Researcher: The starting design is a 69-residue minibinder: NHLSPKIRRALQQQLANLQQELKQLKAAKAGVEAAAEAGDKEAQYELADLKFQIKFVKREIRRVKALLQ

Its target is a DUF7718 domain-containing protein from Haloferacaceae: MRGEDSPRDYDREFTTPLEFRVRRRIGYSHDHGMVTRFVVQLEYRFDDGWREVVRFDHDPEGEQDHDVTVEGVHMDVYRDGEKIRSPEIFPPMPANDALTSAEEHLTQHGERYIKRFEEWHDIRRNR

Here is the predicted structure of the unmutated complex.
């Protein structure tokens, strides 16, 4: 994702390099100690920029209307620049907990998602 | 596992930045605690935000340290 509409829109942003061509981006906004919006995603670098691998988000007032407190915590899965599915990973929960759960999920499973993404795109890793 | 020298340096810098931010957040939290306990609503609001940010930054520090192992 080129991020032209994301980094400026969150109160806090963290971009953490994880390995060659792989990073994790976290953004969140908050009010009175409550998370109002967030994104947690893995990204993969291509020649033309970073692309989404998987994405969790909470944006109840956004166009997509993703509200983890009602709809549960969904992980958008990307292939060829398109969202191909969005399985529910966790049931509905408060947004603060959803942010934490998404972060922990990617800590536990992110390597598997990256390997799958690389296989889908015929990417050879130098490991 | 192995990290490239470039990735390791970036993570070490991020860890140092997070540790400095945690120190600043803790100082700010200490600066508003008395007013918040006395009922100042702005201080109570700020305290809640600082507590959340401290918890978040502590988790990020743990994660970055794990990556550097």
């Amino acid at each position: 994702m080129r991020g032209e509409d994301s980094p400026r829109d969150y109160d806090r942003e963290f971009t953490t390099p994880l390995e060659f061509r792989v990073r994790r981006r976290i953004g969140y906004s908050h009010d009175h100690g409550m998370v109002t919006r967030f994104v947690v995603q893995l990204e993969y670098r291509f020649d033309d920029g970073w692309r989404e691998v998987v994405r969790f988000d909470h944006d109840p007032e956004g166009e997509q209307d993703h509200d983890v407190t009602v709809e549960g915590v969904h992980m958008d899965v990307y292939r060829d620049g398109e969202k191909i599915r969005s399985p529910e990973i966790f049931p509905p929960m408060p947004a603060n907990d959803a942010l934490t759960s998404a972060e922990e999920h990617l800590t536990q499973h992110g390597e598997r998602y990256i390997k799958r993404f690389e296989e889908w795109h015929d990417i050879r890793r130098n490991r | 596992n192995h990290l490239s020298p470039k990735i390791r340096r970036a993570l070490q810098q991020q860890l140092a930045n997070l540790q400095q931010e945690l120190k600043q957040l803790k100082a700010a939290k200490a600066g508003v605690e008395a007013a918040a306990e006395a009922g100042d609503k702005e201080a109570q609001y700020e305290l809640a935000d600082l507590k959340f940010q401290i918890k978040f930054v502590k988790r990020e520090i743990r994660r970055v340290k794990a990556l550097l192992q």

How does the binder sit?

Modeller: All structures and binding effects discussed here are computed predictions, not measurements. Two binder helices lie across the target's strands and a neighbouring helix. On the first, Ile7, Leu11, Gln14 and Leu18 follow the target strand from Phe14 to Glu19, while Glu21 pairs with target Arg12.

On the second, Asp49 hydrogen-bonds to target His30 and the backbone of the His32–Gly33 loop. Binder Phe52 and Phe56 rest around target Tyr28, and binder Arg59, Glu60 and Arg63 meet the target's charged Arg24 and Glu103.

Researcher: Suppose the binder carried p.Arg63Phe. Would it bind more poorly?

Modeller: No, it is predicted to bind far better. Arg63, on the second helix, forms a salt bridge with target Glu103 and a hydrogen bond with Thr107, but sits near the positive Arg24. Phenylalanine instead lies against target Thr16, Leu18 and Arg24. Nonpolar packing and relief from repulsion probably outweigh the lost polar bonds. This variant becomes the reference, the best design so far, on which new replacements are made.

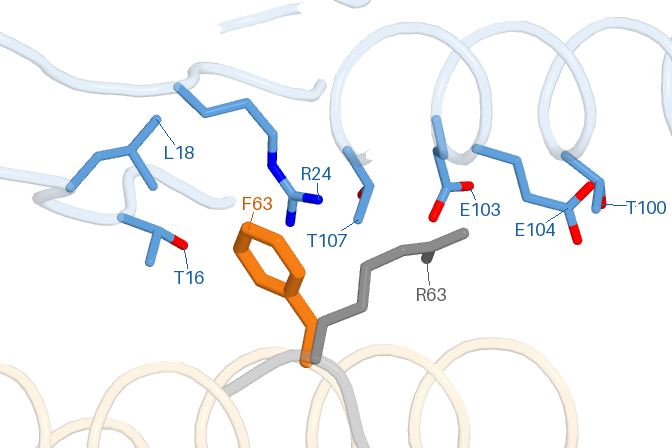
Binder p.Arg63Phe is shown with the old side chain gray, the new one orange, and target residues including Thr16, Leu18, Arg24 and Glu103 blue. The close-ups each come from a single predicted structure, whose polar contacts are dashed; the text follows the consensus of the predictions, so the two can differ.

Researcher: Compare the variant carrying p.Ile7Leu and p.Phe63Met with the reference: which binds more tightly?

Modeller: The reference does, in the predictions. On the first helix, Leu7 keeps contact with target Glu19 and adds Pro17. Met63 still reaches target Thr16 and Arg24 but misses Leu18. A flexible chain may cover this patch less well than a ring, though neither replacement is isolated.

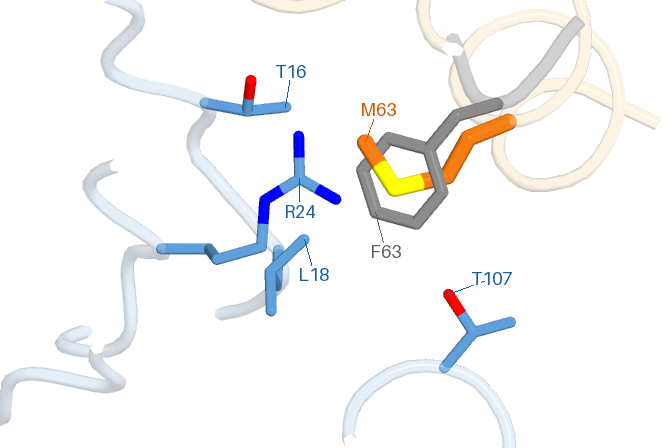
Binder p.Phe63Met is shown with target Thr16, Leu18 and Arg24.

Researcher: Hypothetically, would p.Gln14Leu with p.Leu18Val make binding worse or better?

Modeller: Neither, as modelled, so the reference stays. Leu14 still touches target Thr16 but cannot supply glutamine's hydrogen bond, and the shorter Val18 only grazes target Phe14. Binder Phe56 also loses target Leu99. The contacts do not explain why these losses are tolerated.

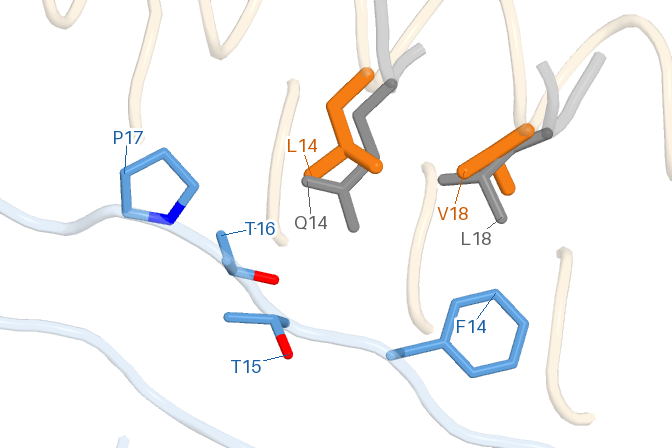
Binder p.Gln14Leu and p.Leu18Val are shown with target Phe14 and Thr16.

Researcher: Would one anticipate the p.Val57Gln variant to bind less well than the reference?

Modeller: No, better binding is predicted. Val57, on the second helix, has no lasting contact with the target, whereas glutamine hydrogen-bonds to target Arg12. Its longer reach and amide oxygen suit an arginine partner, which plausibly explains the gain. This variant becomes the reference.

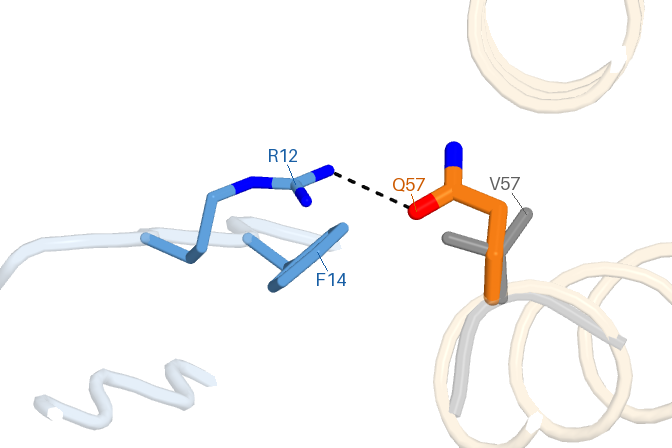
Binder p.Val57Gln is shown with target Arg12 and Phe14.

Researcher: Comment on whether p.Asp49Tyr with p.Phe56Tyr favours or disfavours binding.

Modeller: The pair strongly disfavours predicted binding and is dropped. Tyr49 gains a hydrogen bond to target Asp11 but gives up aspartate's bonds to His30 and the loop backbone. Tyr56 hydrogen-bonds to target Glu103 and loses Ile26. Releasing the loop may be costly, but this variant alone cannot apportion the blame.

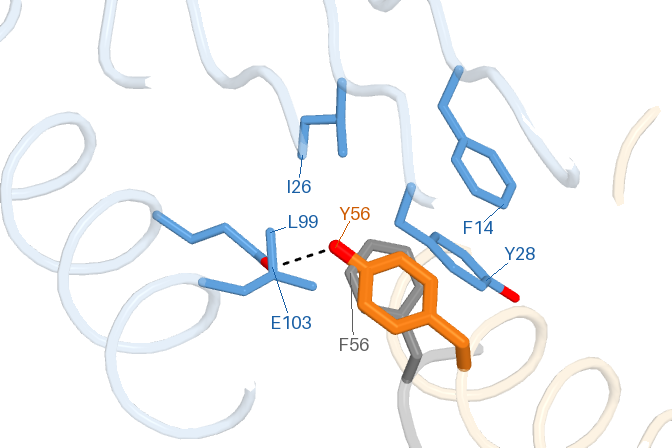
Binder p.Phe56Tyr is shown with target Ile26, Tyr28 and Glu103.

Researcher: Suppose p.Phe52Ala and p.Arg59Lys were present. Would this be a poorer binder?

Modeller: Yes, a poorer one is predicted. Phe52 spans target Tyr28, Val35 and Asn96, while alanine meets only Gly33. Lys59 preserves the salt bridge to target Glu103 but touches Thr100 without arginine's hydrogen bond. Lost bulk at binder position 52 is a likely cost, though either replacement could contribute.

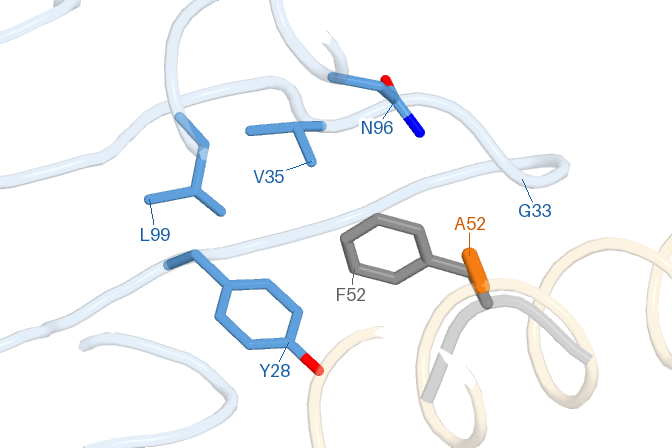
Binder p.Phe52Ala is shown with target Tyr28, Gly33, Val35 and Asn96.

Researcher: Which binds more tightly, the reference or a variant with p.Asp49Tyr alone?

Modeller: The reference, by a large computed margin. Tyrosine rests against target Tyr28, His30 and Gly33, but the hydrogen bonds to His30 and the His32–Gly33 backbone disappear. A compact carboxylate seems to fit this loop much better, even with the target's negative Asp31 nearby. This replacement could account for the earlier loss alongside p.Phe56Tyr.

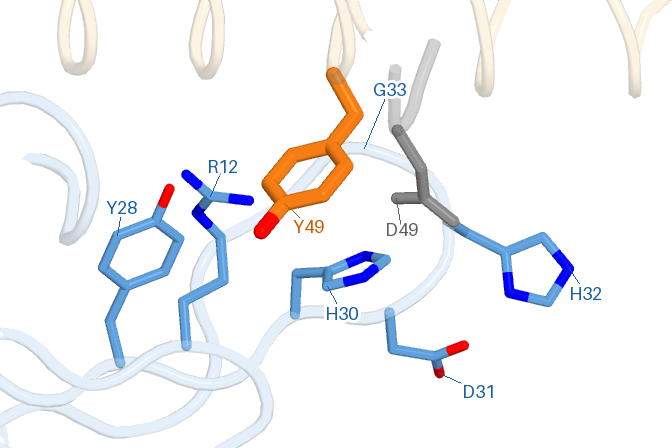
Binder p.Asp49Tyr is shown with target Tyr28, His30, His32 and Gly33.

Researcher: Hypothetically, would p.Tyr45Asn make binding worse or better?

Modeller: Neither is expected, and it is not kept. Tyr45, on the second helix, leans on target His32; asparagine maintains that contact and adds a hydrogen bond. The bond may merely offset the smaller packing surface.

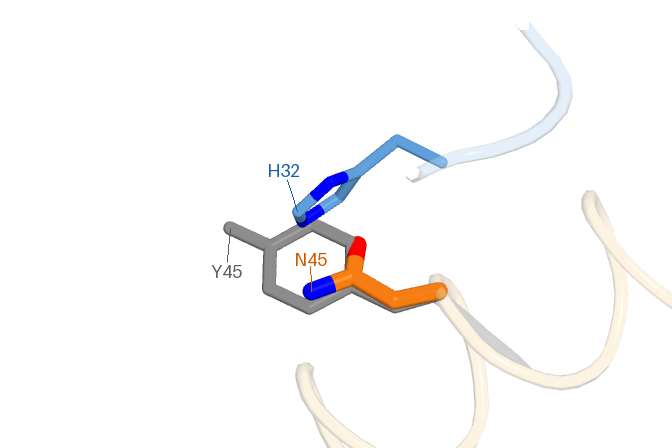
Binder p.Tyr45Asn is shown with target His32.

Researcher: Would one anticipate weaker binding with p.Asn1Val and p.Glu21Asp?

Modeller: Yes, weaker binding is predicted. Binder position 1, in a terminal loop, makes no persistent target contact either way, and Asp21 retains glutamate's salt bridge to target Arg12. The shorter acid might pair less comfortably, but the contacts leave this result unexplained.

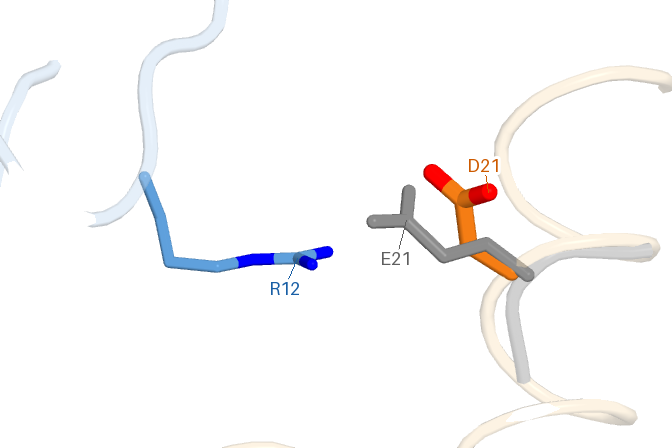
Binder p.Glu21Asp is shown with target Arg12.

Researcher: Comment on whether p.Asp49Pro favours or disfavours binding.

Modeller: It disfavours modelled binding. Proline touches only target His32 and makes none of aspartate's hydrogen bonds, while binder Gln53 loses target His30. Proline can also strain a helix, but the missing bonds, shared with the tyrosine variant, suggest a common cause.

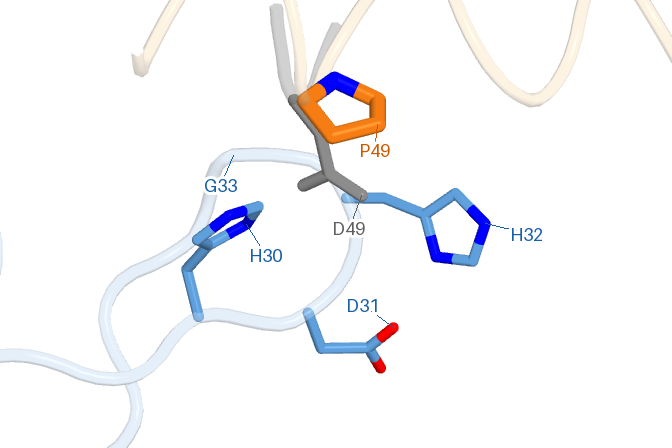
Binder p.Asp49Pro is shown with target His30, Asp31, His32 and Gly33.

Researcher: Suppose p.Gln53Trp and p.Phe56Tyr were present. Would binding be poorer?

Modeller: Yes, far poorer in the predictions. Trp53 exchanges glutamine's hydrogen bond to target Arg12 for one to His30, and presses against both residues and Tyr28. Tyr56 again bonds to target Glu103 and loses Ile26. Further along, binder Arg59 loses its bond to target Thr100, and binder Leu67 leaves target Leu18. The larger side chains may unsettle the helix's fit, but their separate effects are unknown.

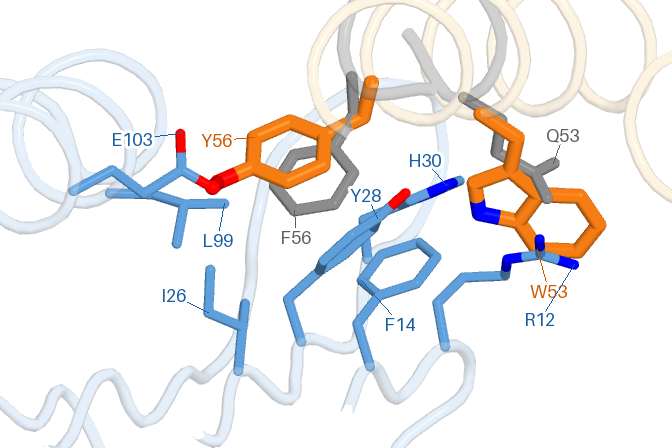
Binder p.Gln53Trp and p.Phe56Tyr are shown with target Arg12, Tyr28, His30 and Glu103.

Researcher: Compare the variant carrying p.Phe56Val and p.Gln57Gly with the reference: which binds more tightly?

Modeller: The reference is predicted to. Val56 keeps target Phe14 and Tyr28 but no longer reaches Ile26, Leu99 or Glu103. Gly57 forfeits the hydrogen bond to target Arg12. Both residues also suit helices less well, so either could contribute.

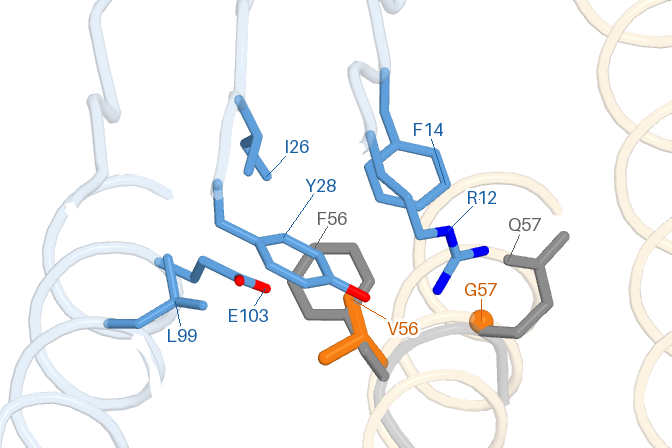
Binder p.Phe56Val and p.Gln57Gly are shown with target Arg12, Phe14, Ile26 and Tyr28.

Researcher: Would p.Phe63Tyr make binding worse or better?

Modeller: Neither, as computed, so phenylalanine stays. Tyrosine preserves the packing against target Thr16, Leu18 and Arg24 and adds Thr107. Binder Arg59 trades its bond to target Thr100 for a salt bridge with Glu104. The shared ring appears to matter more than the hydroxyl.

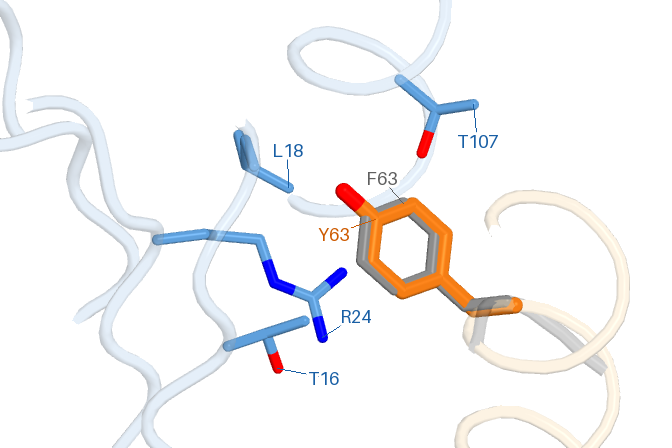
Binder p.Phe63Tyr is shown with target Thr16, Leu18, Arg24 and Thr107.

Researcher: Would one anticipate the p.Phe56Arg variant to bind less well?

Modeller: No, comparable binding is predicted, and the reference stands. Arginine loses target Phe14 and Ile26 but keeps Tyr28 and Leu99, hydrogen-bonds to Thr100 and forms a salt bridge with Glu103. This position borders both nonpolar and acidic surface, so polar gains may balance the lost packing.

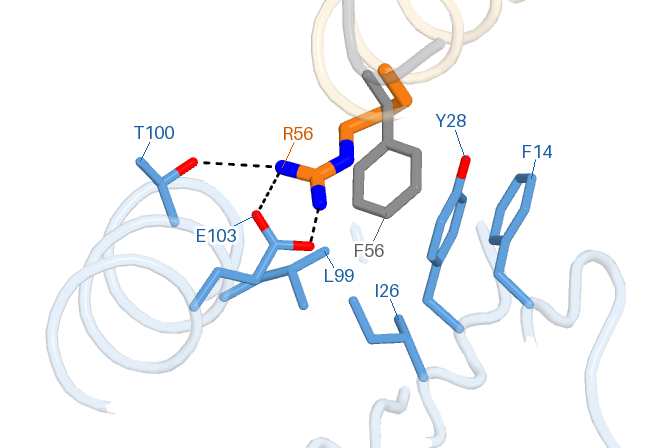
Binder p.Phe56Arg is shown with target Tyr28, Leu99, Thr100 and Glu103.

Researcher: Does p.Phe52Leu with p.Glu60Met favour or disfavour binding?

Modeller: The pair favours predicted binding. Leu52 keeps target Val35 and exchanges Tyr28 and Asn96 for His30 and Met34. Glu60 touches target Phe14 and pairs with Arg24, but lies near the negative Glu103. Methionine gives up that salt bridge and nestles against target Phe14, Ile26 and Glu103. Trading repulsion for packing may help, although neither replacement can be credited alone. Both enter the reference.

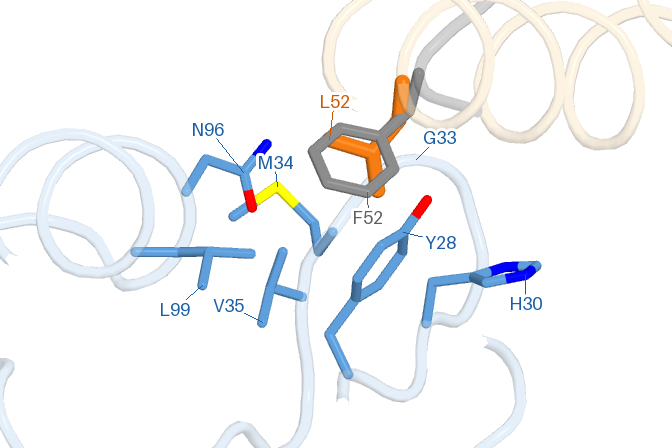
Binder p.Phe52Leu is shown with target Tyr28, His30, Met34 and Val35.

Researcher: Suppose p.Ala48Met were present. Would this be a poorer binder?

Modeller: No, it is modelled as about equally good, and is not kept. Ala48, on the second helix, only brushes target His32 and Gly33, while methionine settles against His32. That contact may be too modest to repay restraining a flexible side chain.

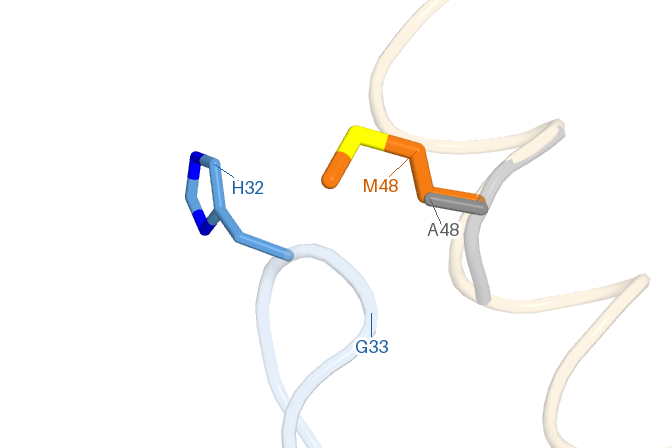
Binder p.Ala48Met is shown with target His32 and Gly33.

Researcher: Which binds more tightly, the reference or the variant with p.Phe63Leu and p.Val64Ala?

Modeller: The reference, according to the predictions. Leu63 retains target Arg24 but loses Thr16, Leu18 and Thr107, and Ala64 gives up valine's marginal contact with target Thr16. Like the Met63 variant, this suggests a preference for a broad ring, though both carry a second replacement.

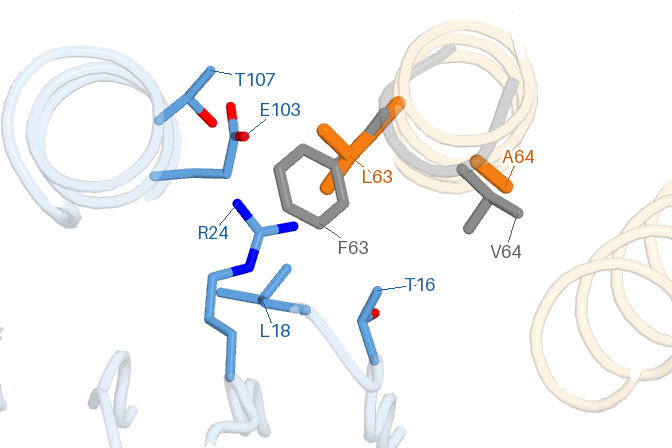
Binder p.Phe63Leu and p.Val64Ala are shown with target Thr16, Leu18, Arg24 and Thr107.

Researcher: Hypothetically, would p.Leu18Ile with p.Arg59Tyr make binding worse or better?

Modeller: Worse, as modelled. Binder Ile18 touches target Phe14 as leucine does. Tyr59 stays against target Thr100 but loses arginine's salt bridges to Glu103 and Glu104, and binder Met60 loses target Ile26 and Glu103. Removing a positive charge beside this acidic stretch is the likelier cause, though it is not isolated.

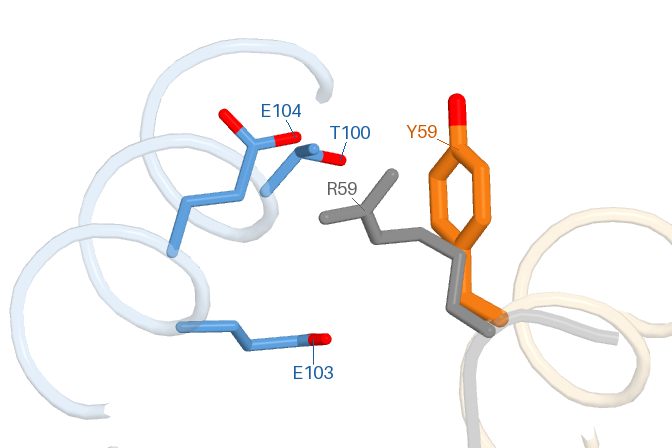
Binder p.Arg59Tyr is shown with target Thr100, Glu103 and Glu104.

Researcher: Which design is best overall?

Modeller: The one carrying p.Phe52Leu, p.Val57Gln, p.Glu60Met and p.Arg63Phe. It is predicted to bind far better than the start, with a confidently modelled interface. Its sequence is: NHLSPKIRRALQQQLANLQQELKQLKAAKAGVEAAAEAGDKEAQYELADLKLQIKFQKRMIRFVKALLQ

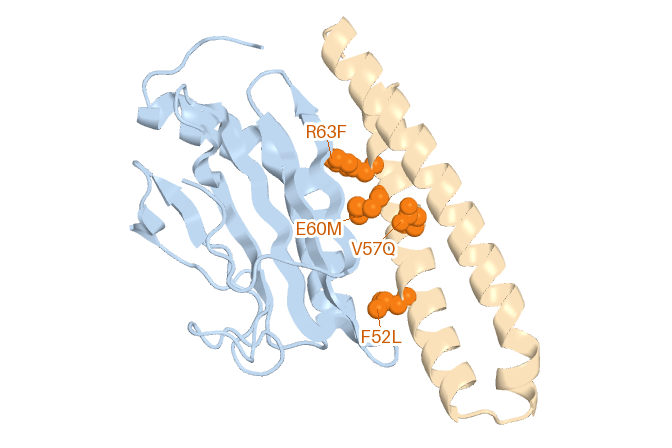
The whole final complex is shown with the target pale blue, the binder pale orange and the side chains that differ from the start as orange spheres.

Researcher: What does this target want from a binder?

Modeller: The predictions favour a second helix that combines nonpolar packing with well-placed polar groups. The clearest preferences are an aromatic ring at binder position 63, over target Thr16, Leu18 and Arg24; aspartate at binder position 49, bonding to target His30 and the loop backbone; and glutamine at binder position 57, reaching target Arg12.

Paired replacements suggest, less firmly, binder Leu52 together with Met60 against the target's strands, and a positive residue at binder position 59 facing target Glu103 and Glu104. Binder position 56 accepts phenylalanine or arginine, both long enough to reach target Tyr28 and Leu99. The first helix tolerates some change along the target strand and keeps Glu21 opposite target Arg12.

The predictions argue against sacrificing binder Asp49's hydrogen bonds or placing arginine at binder position 63, beside target Arg24. More tentatively, they disfavour small side chains at binder positions 52, 56 and 57, and the bulky combination of Trp53 with Tyr56.